# Fitting an antibody to the SMARCAL1 HARP domain

How can one binder accommodate exposed hydrocarbon, charged side chains and bare backbone? This site presents all three, and any polar group buried there needs a partner to replace the water it loses. The target is the HARP domain of bovine SMARCAL1 (SWI/SNF-related matrix-associated actin-dependent regulator of chromatin subfamily A-like protein 1), and the binder is an antibody Fv. All structures and binding changes here are computed, not measured.

Target: VVGSQQGRCIRNGERFQVKIGYNEALIAVFKSLPSRSYDPATKTWNFSMTDYGPLMKAAQRLPGITLQPLE

Starting design: VH: EVQLVQSGAEVKKPGASVKVSCKASGYTLTDYSMHWVRQAPGQGLEWIGYIDPAYGKTTYRRKFQGRVTMTADTSTSTVYMELSSLRSEDTAVYYCAREDGDLNAFDYWGQGTLVTVSS VL: DVQVTQSPSSLSASVGDRVTITCRSSQSSLFGFLKNTASWYLHKPGKAPQLLIYETSKRASGVPDRFSGSGSGTDFTLTISSLQPEDFATYYCQQDHVNRYTFGQGTKVEIK

The two are predicted to dock like this:
Amino acid sequence: VVGSQQGRCIRNGERFQVKIGYNEALIAVFKSLPSRSYDPATKTWNFSMTDYGPLMKAAQRLPGITLQPLE
Amino acid sequence: EVQLVQSGAEVKKPGASVKVSCKASGYTLTDYSMHWVRQAPGQGLEWIGYIDPAYGKTTYRRKFQGRVTMTADTSTSTVYMELSSLRSEDTAVYYCAREDGDLNAFDYWGQGTLVTVSS
Amino acid sequence: DVQVTQSPSSLSASVGDRVTITCRSSQSSLFGFLKNTASWYLHKPGKAPQLLIYETSKRASGVPDRFSGSGSGTDFTLTISSLQPEDFATYYCQQDHVNRYTFGQGTKVEIK
């Protein structure tokens, strides 16, 4: 897809983080997830694995972004 | 501790602009978004918009689009809100408020700045 | 534009009463499978607003446990289980819809 912003998920134990540049719509998704946590030092969001499904489902519906899934 | 200190009261005529400052201390300005909220006399709280100082990204409520500009000066830890083409209904107390991303809520507020627009 | 309506607009109650305030938005979240949340603020004349509840039901630091929040979808509730004299204030709910924030019109709580 032309103009797609690329990001990826990285798992650390029972949590995962999303590495992507600034995206207003995706931040709105992050803020809607109950396990969200924002790290200001790294400007990254992390979540409990229980939010992985809902997060990926929402991200797939956003135009102009692609999140590489966990392996 | 975290403090948000705003500039002093302003009196303006219709058609003028006003620029309100909000100086942050006790935290790193670029770690949090800064919102502006106003309260006109006898009215409730009204959200205006925010700036993310780390990226310089702004989002404004639709009714203010085109009249409001928010900027940040990280060297002085200060956020500014400028409202142009002032009308009498813009008379209000203007607050800056810090958003904590973990809370998705405004945890610290400035003391407020009264802006009076009168002919 | 999203509208957020609080009910009631004002109320009078006695110390010790249970007070309930509701908050309803005109629009659901960006995606129906994601949950909306609300936050609640207390505002007294001459002072800045104070955060009471975030993420629908979580109390902010230092907020007494007589304050509780609940709700889902477009409908949210703030409850004060036993009203105290210092709780005389105007209460505002706030909902976020795609990084745009809307306050309810406020509920003025007066103590009889």
């Amino acid at each position: 897809v032309v103009g797609s912003q690329q990001g990826r998920c990285i798992r650390n134990g029972e949590r995962f983080q999303v590495k992507i540049g600034y995206n207003e719509a995706l931040i709105a998704v992050f803020k809607s997830l109950p396990s969200r946590s924002y790290d200001p030092a790294t400007k990254t969001w992390n979540f409990s694995m229980t939010d992985y499904g809902p997060l990926m489902k929402a991200a797939q519906r956003l135009p102009g972004i692609t999140l590489q899934p966990l392996e | 501790e975290v403090q948000l200190v705003q500039s002093g009261a302003e009196v303006k005529k219709p058609g003028a602009s006003v620029k309100v400052s909000c100086k942050a201390s006790g935290y790193t300005l670029t770690d949090y978004s800064m919102h502006w909220v106003r309260q006109a006399p006898g009215q409730g709280l009204e959200w205006i918009g925010y700036i993310d100082p780390a990226y310089g990204k702004t989002t404004y409520r639709r009714k203010f689009q085109g009249r409001v500009t928010m900027t940040a000066d990280t060297s002085t830890s200060t956020v500014y809100m400028e409202l142009s083409s002032l009308r009498s209904e813009d008379t209000a107390v203007y607050y800056c408020a810090r958003e904590d991303g973990d809370l998705n809520a405004f945890d610290y507020w400035g003391q407020g700045t009264l802006v009076t627009v009168s002919s | 534009d999203v509208q957020v309506t609080q009910s009631p607009s004002s109320l009078s109650a006695s110390v010790g009463d249970r007070v309930t305030i509701t908050c309803r938005s005109s629009q659901s979240s960006l995606f129906g499978f994601l949950k909306n949340t609300a936050s609640w603020y207390l505002h007294k004349p001459g002072k800045a607003p104070q955060l009471l509840i975030y993420e629908t039901s979580k109390r902010a630091s230092g907020v007494p446990d007589r304050f509780s929040g609940s709700g889902s979808g477009t409908d949210f509730t703030l409850t004060i289980s036993s009203l105290q004299p210092e709780d005389f204030a105007t209460y505002y709910c706030q909902q976020d819809h795609v990084n745009r924030y809307t306050f309810g019109q406020g509920t003025k709580v007066e103590i009889k």

H: and L: mark the antibody's heavy and light chains, each numbered sequentially; unprefixed residues are the target's. Each variant is made from the current lead and compared with it.

## Variant 1

How does affinity change with L: leucine 34 to serine and L: lysine 35 to glutamine?

Prediction: It falls. L:Leu34 rests against Val29 and Ser32, while L:Lys35 only grazes Ser32. Losing leucine's nonpolar contact is a plausible cause, but the mutations come together and the variant has no reliable modelled position. The starting design remains the current lead.

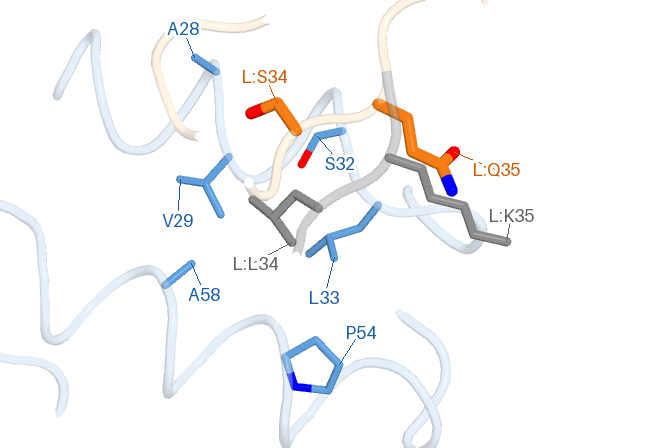
L: leucine 34 to serine and L: lysine 35 to glutamine, with old side chains gray, new ones orange, and target residues including Val29 and Ser32 blue. These views use one predicted model apiece and draw its polar contacts as dashes; a bond that most other predictions lack is treated as absent in the text.

## Variant 2

Is binding worse after H: aspartate 102 to glutamate and L: tyrosine 101 to aspartate?

Prediction: Yes, it is worse. H:Asp102 hydrogen-bonds to Arg36 and the Tyr38 backbone, and L:Tyr101 to Lys31. The variant cannot be placed confidently, so which bonds survive is unknown.

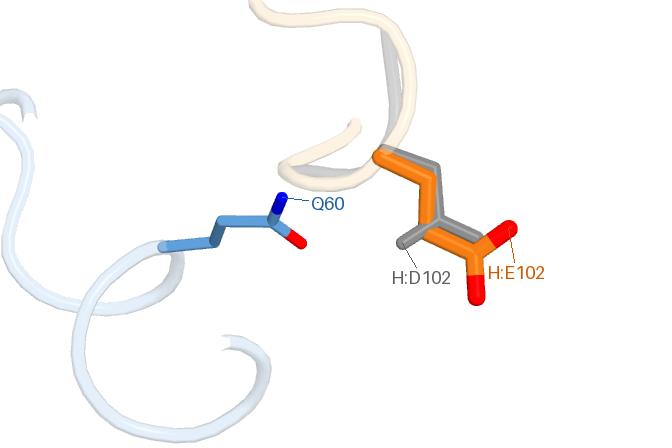
H: aspartate 102 to glutamate with Gln60, the old binder overlaid on the new pose.

## Variant 3

Does combining H: threonine 30 to aspartate with L: aspartate 96 to tyrosine help, hurt or do neither?

Prediction: It helps greatly, and both mutations enter the current lead. L:Asp96 has no stable target contact, whereas L:Tyr96 lies against Lys31. H:Thr30 skims Lys43, and its replacement has no lasting partner. Elsewhere, H:Lys57 gains a salt bridge to Glu24, and H:Asn104 a hydrogen bond to the Lys31 backbone. An aromatic ring suits lysine's long side chain, though neither mutation is tested alone.

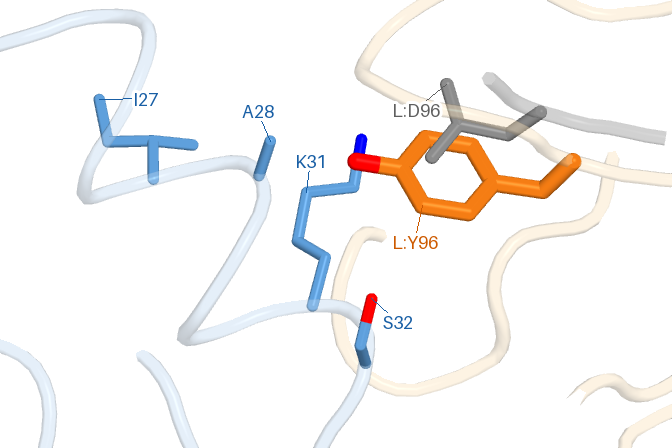
L: aspartate 96 to tyrosine, with Ala28, Lys31 and Ser32.

## Variant 4

What happens to complex formation with L: phenylalanine 31 to tyrosine and L: asparagine 99 to leucine?

Prediction: It is strongly disfavoured. L:Phe31 nestles against Ala58, Arg61 and Leu62, while L:Asn99 touches Ala28 and hydrogen-bonds to the Glu24 backbone. Burying a hydroxyl or removing the amide could be costly, but no trustworthy pose distinguishes these explanations.

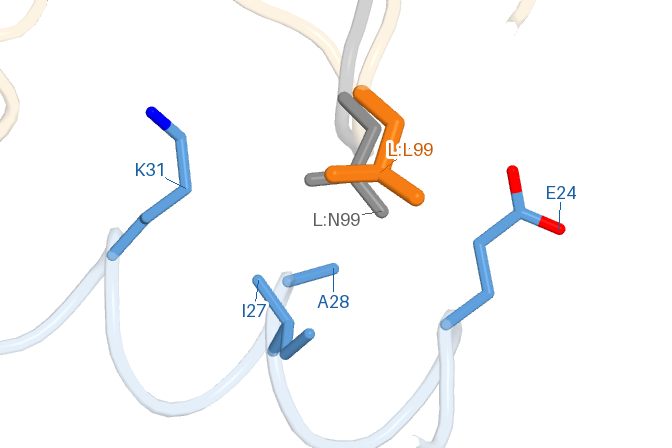
L: asparagine 99 to leucine, with Glu24 and Ala28.

## Variant 5

How do L: phenylalanine 31 to tryptophan and L: tyrosine 96 to glutamine affect affinity?

Prediction: It decreases sharply. Tryptophan may crowd the patch around Ala58, and glutamine removes the ring beside Lys31. The modelled complex is too uncertain to confirm either idea.

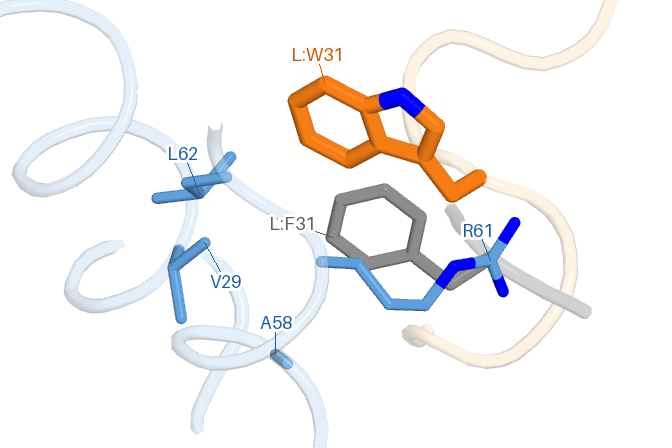
L: phenylalanine 31 to tryptophan, with Ala58, Arg61 and Leu62.

## Variant 6

How does affinity change with L: leucine 34 to threonine?

Prediction: It falls steeply. Leucine reaches both Val29 and Ser32, but the shorter, more polar threonine keeps only Ser32. This single mutation suggests that the position needs enough hydrocarbon to cover Val29.

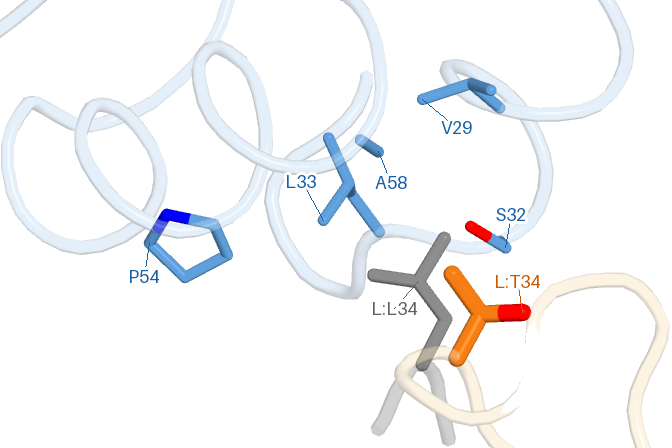
L: leucine 34 to threonine, with Val29 and Ser32.

## Variant 7

Is binding worse after H: glycine 101 to histidine?

Prediction: No, it is slightly better, and this becomes the current lead. The backbone hydrogen bond to Arg36 persists, while the new ring meets Tyr38 and Trp45. It probably covers aromatic surface that glycine leaves open.

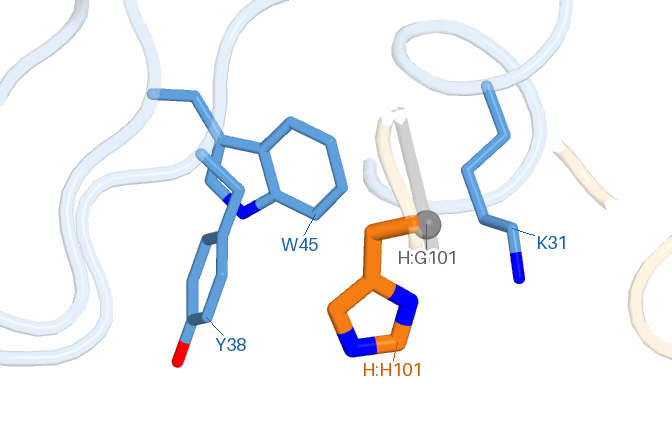
H: glycine 101 to histidine, with Tyr38 and Trp45.

## Variant 8

Does H: asparagine 104 to glutamine help, hurt or do neither?

Prediction: It hurts badly. Both amides touch Lys31 and Arg36 and bond to the Lys31 backbone, but glutamine loses the hydrogen bond to Arg36. Its extra methylene may keep it from satisfying both partners.

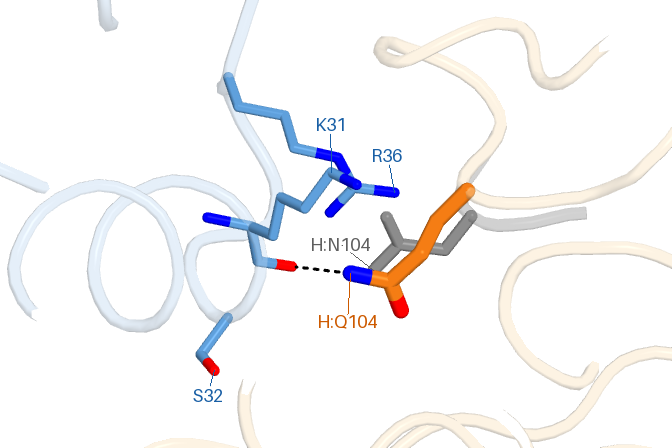
H: asparagine 104 to glutamine, with Lys31 and Arg36.

## Variant 9

What happens to complex formation with H: aspartate 102 to glycine?

Prediction: It is strongly disfavoured. Aspartate touches Ser37 and bonds to Arg36 and the Tyr38 backbone, whereas glycine merely brushes the latter two. H:His101 and H:Asn104 also lose hydrogen bonds, suggesting that glycine loosens the whole loop.

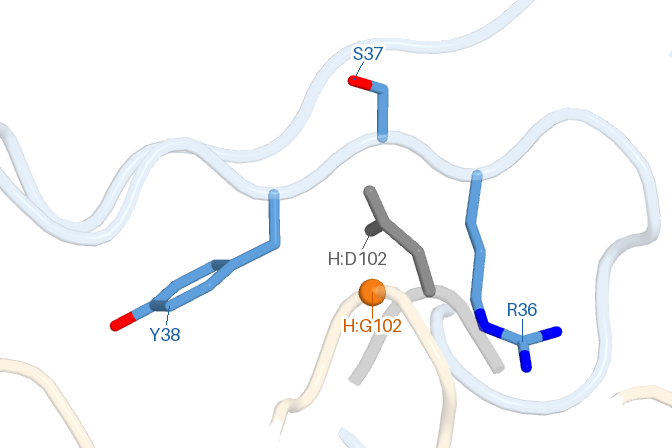
H: aspartate 102 to glycine, with Arg36, Ser37 and Tyr38.

## Variant 10

How do L: leucine 30 to arginine and L: lysine 35 to leucine affect affinity?

Prediction: It decreases sharply. L:Leu35 settles against Ser32, but L:Arg30 gives up leucine's contact with Val29, and the H:Lys57 salt bridge to Glu24 disappears. Charge probably suits the valine poorly, although either mutation could contribute.

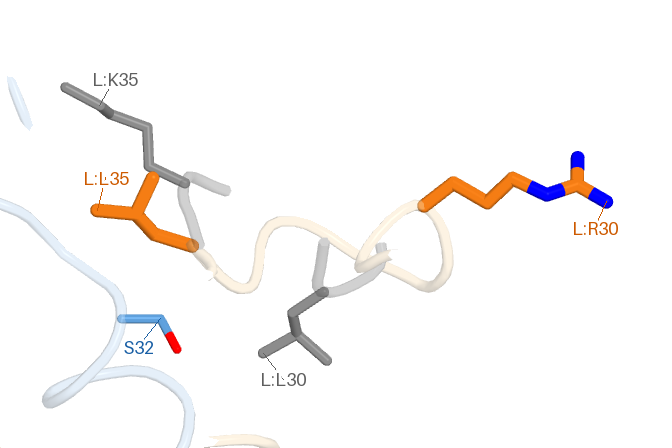
L: leucine 30 to arginine and L: lysine 35 to leucine with Ser32, the old binder overlaid on the new pose.

## Variant 11

How does affinity change with H: aspartate 102 to serine and H: asparagine 104 to serine?

Prediction: It falls steeply. H:Ser102 preserves aspartate's hydrogen bonds but leaves Ser37, while H:Ser104 bonds to Arg36 but loses Lys31. Serine may be too short to bridge those two residues, though the mutations' effects cannot be separated.

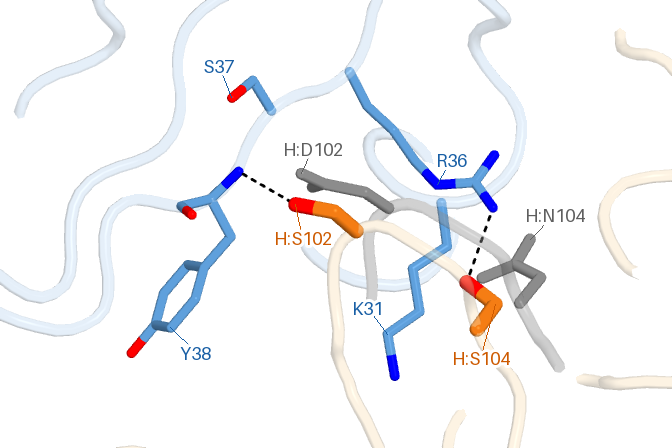
H: aspartate 102 to serine and H: asparagine 104 to serine, with Lys31, Arg36, Ser37 and Tyr38.

## Variant 12

Is binding worse after L: phenylalanine 33 to methionine and L: lysine 35 to leucine?

Prediction: Yes, much worse. Methionine retains phenylalanine's contacts with Pro54 and Lys57 but misses Ala58. L:Leu35, like lysine, only skims Ser32. A flat ring may cover this helix better, but the leucine, shared with variant 10, could also be responsible.

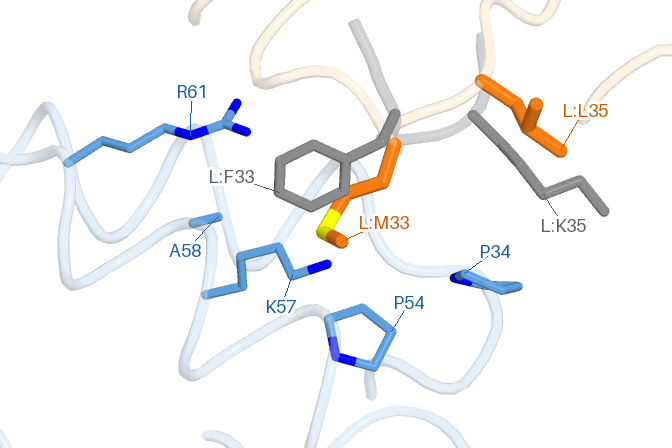
L: phenylalanine 33 to methionine and L: lysine 35 to leucine, with Pro34, Pro54, Lys57 and Ala58.

## Variant 13

Does H: leucine 103 to aspartate help, hurt or do neither?

Prediction: It hurts. Both side chains make only glancing contact with Arg36, and aspartate forms no salt bridge. These contacts do not explain the result, although neighbouring H:His101 loses its bond to Arg36.

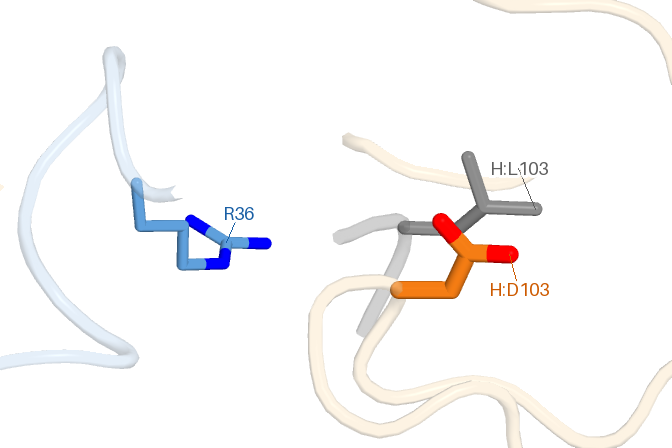
H: leucine 103 to aspartate, with Arg36.

## Variant 14

What happens to complex formation with H: aspartate 102 to glutamate and L: asparagine 99 to methionine?

Prediction: It is disfavoured. Glutamate keeps aspartate's contacts and adds a hydrogen bond to Ser37. Methionine trades the Glu24 backbone bond for packing against Glu24, Ile27, Ala28 and Lys31, while H:Asn104 loses its Arg36 bond. The added contacts may not repay the lost bonds.

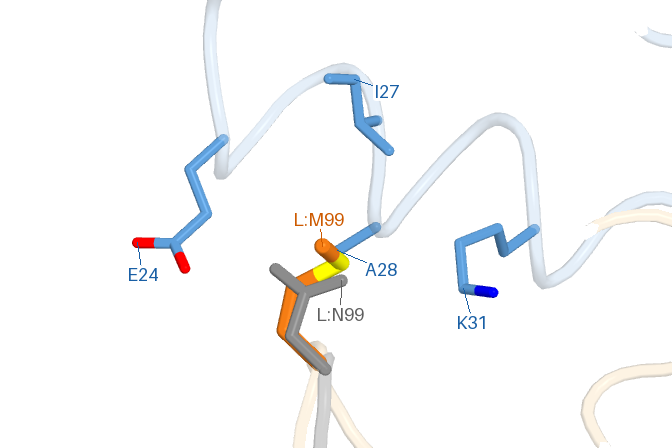
L: asparagine 99 to methionine, with Glu24, Ile27, Ala28 and Lys31.

## Variant 15

How do H: histidine 101 to tyrosine and L: lysine 35 to arginine affect affinity?

Prediction: It increases, and both mutations are kept. H:Tyr101 retains histidine's contacts with Arg36, Tyr38 and Trp45. Where lysine grazes Ser32, L:Arg35 lies against Pro34, despite the like charge of Arg36 nearby. The larger ring, the proline contact or both may account for the gain.

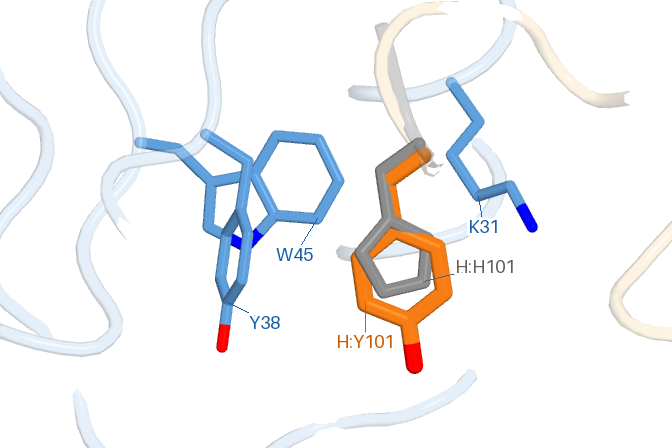
H: histidine 101 to tyrosine, with Tyr38 and Trp45.

## What does this target want from a binder?

Variant 15 is the best overall, with a confidently modelled interface and far better predicted binding than the start. It carries H:Asp30, H:Tyr101, L:Arg35 and L:Tyr96.

Final design: VH: EVQLVQSGAEVKKPGASVKVSCKASGYTLDDYSMHWVRQAPGQGLEWIGYIDPAYGKTTYRRKFQGRVTMTADTSTSTVYMELSSLRSEDTAVYYCAREDYDLNAFDYWGQGTLVTVSS VL: DVQVTQSPSSLSASVGDRVTITCRSSQSSLFGFLRNTASWYLHKPGKAPQLLIYETSKRASGVPDRFSGSGSGTDFTLTISSLQPEDFATYYCQQYHVNRYTFGQGTKVEIK

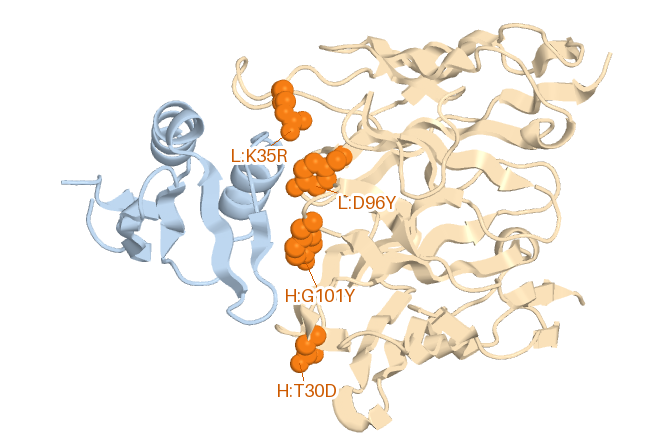
The final complex, with the target pale blue, the binder pale orange and side chains that differ from the start as orange spheres.

On the target's helices, the predictions favour nonpolar cover: L:Leu30 and L:Leu34 over Val29, and L:Phe31 and L:Phe33 around Ala58. They also favour rings at H:101, against Tyr38 and Trp45, and at L:96, against Lys31. Of these positions, only L:34 and H:101 are tested singly.

Along the Lys31 to Tyr38 stretch, they favour the compact polar side chains of H:Asp102 and H:Asn104. The best design also keeps L:Asn99 bonded to the Glu24 backbone, and salt bridges from H:Glu99 to Lys31 and from L:Glu55 to Arg36.

The predictions argue against making the contact leucines polar, resizing H:Asn104, putting glycine at H:102, or adding an acid at H:103 simply because an arginine is near.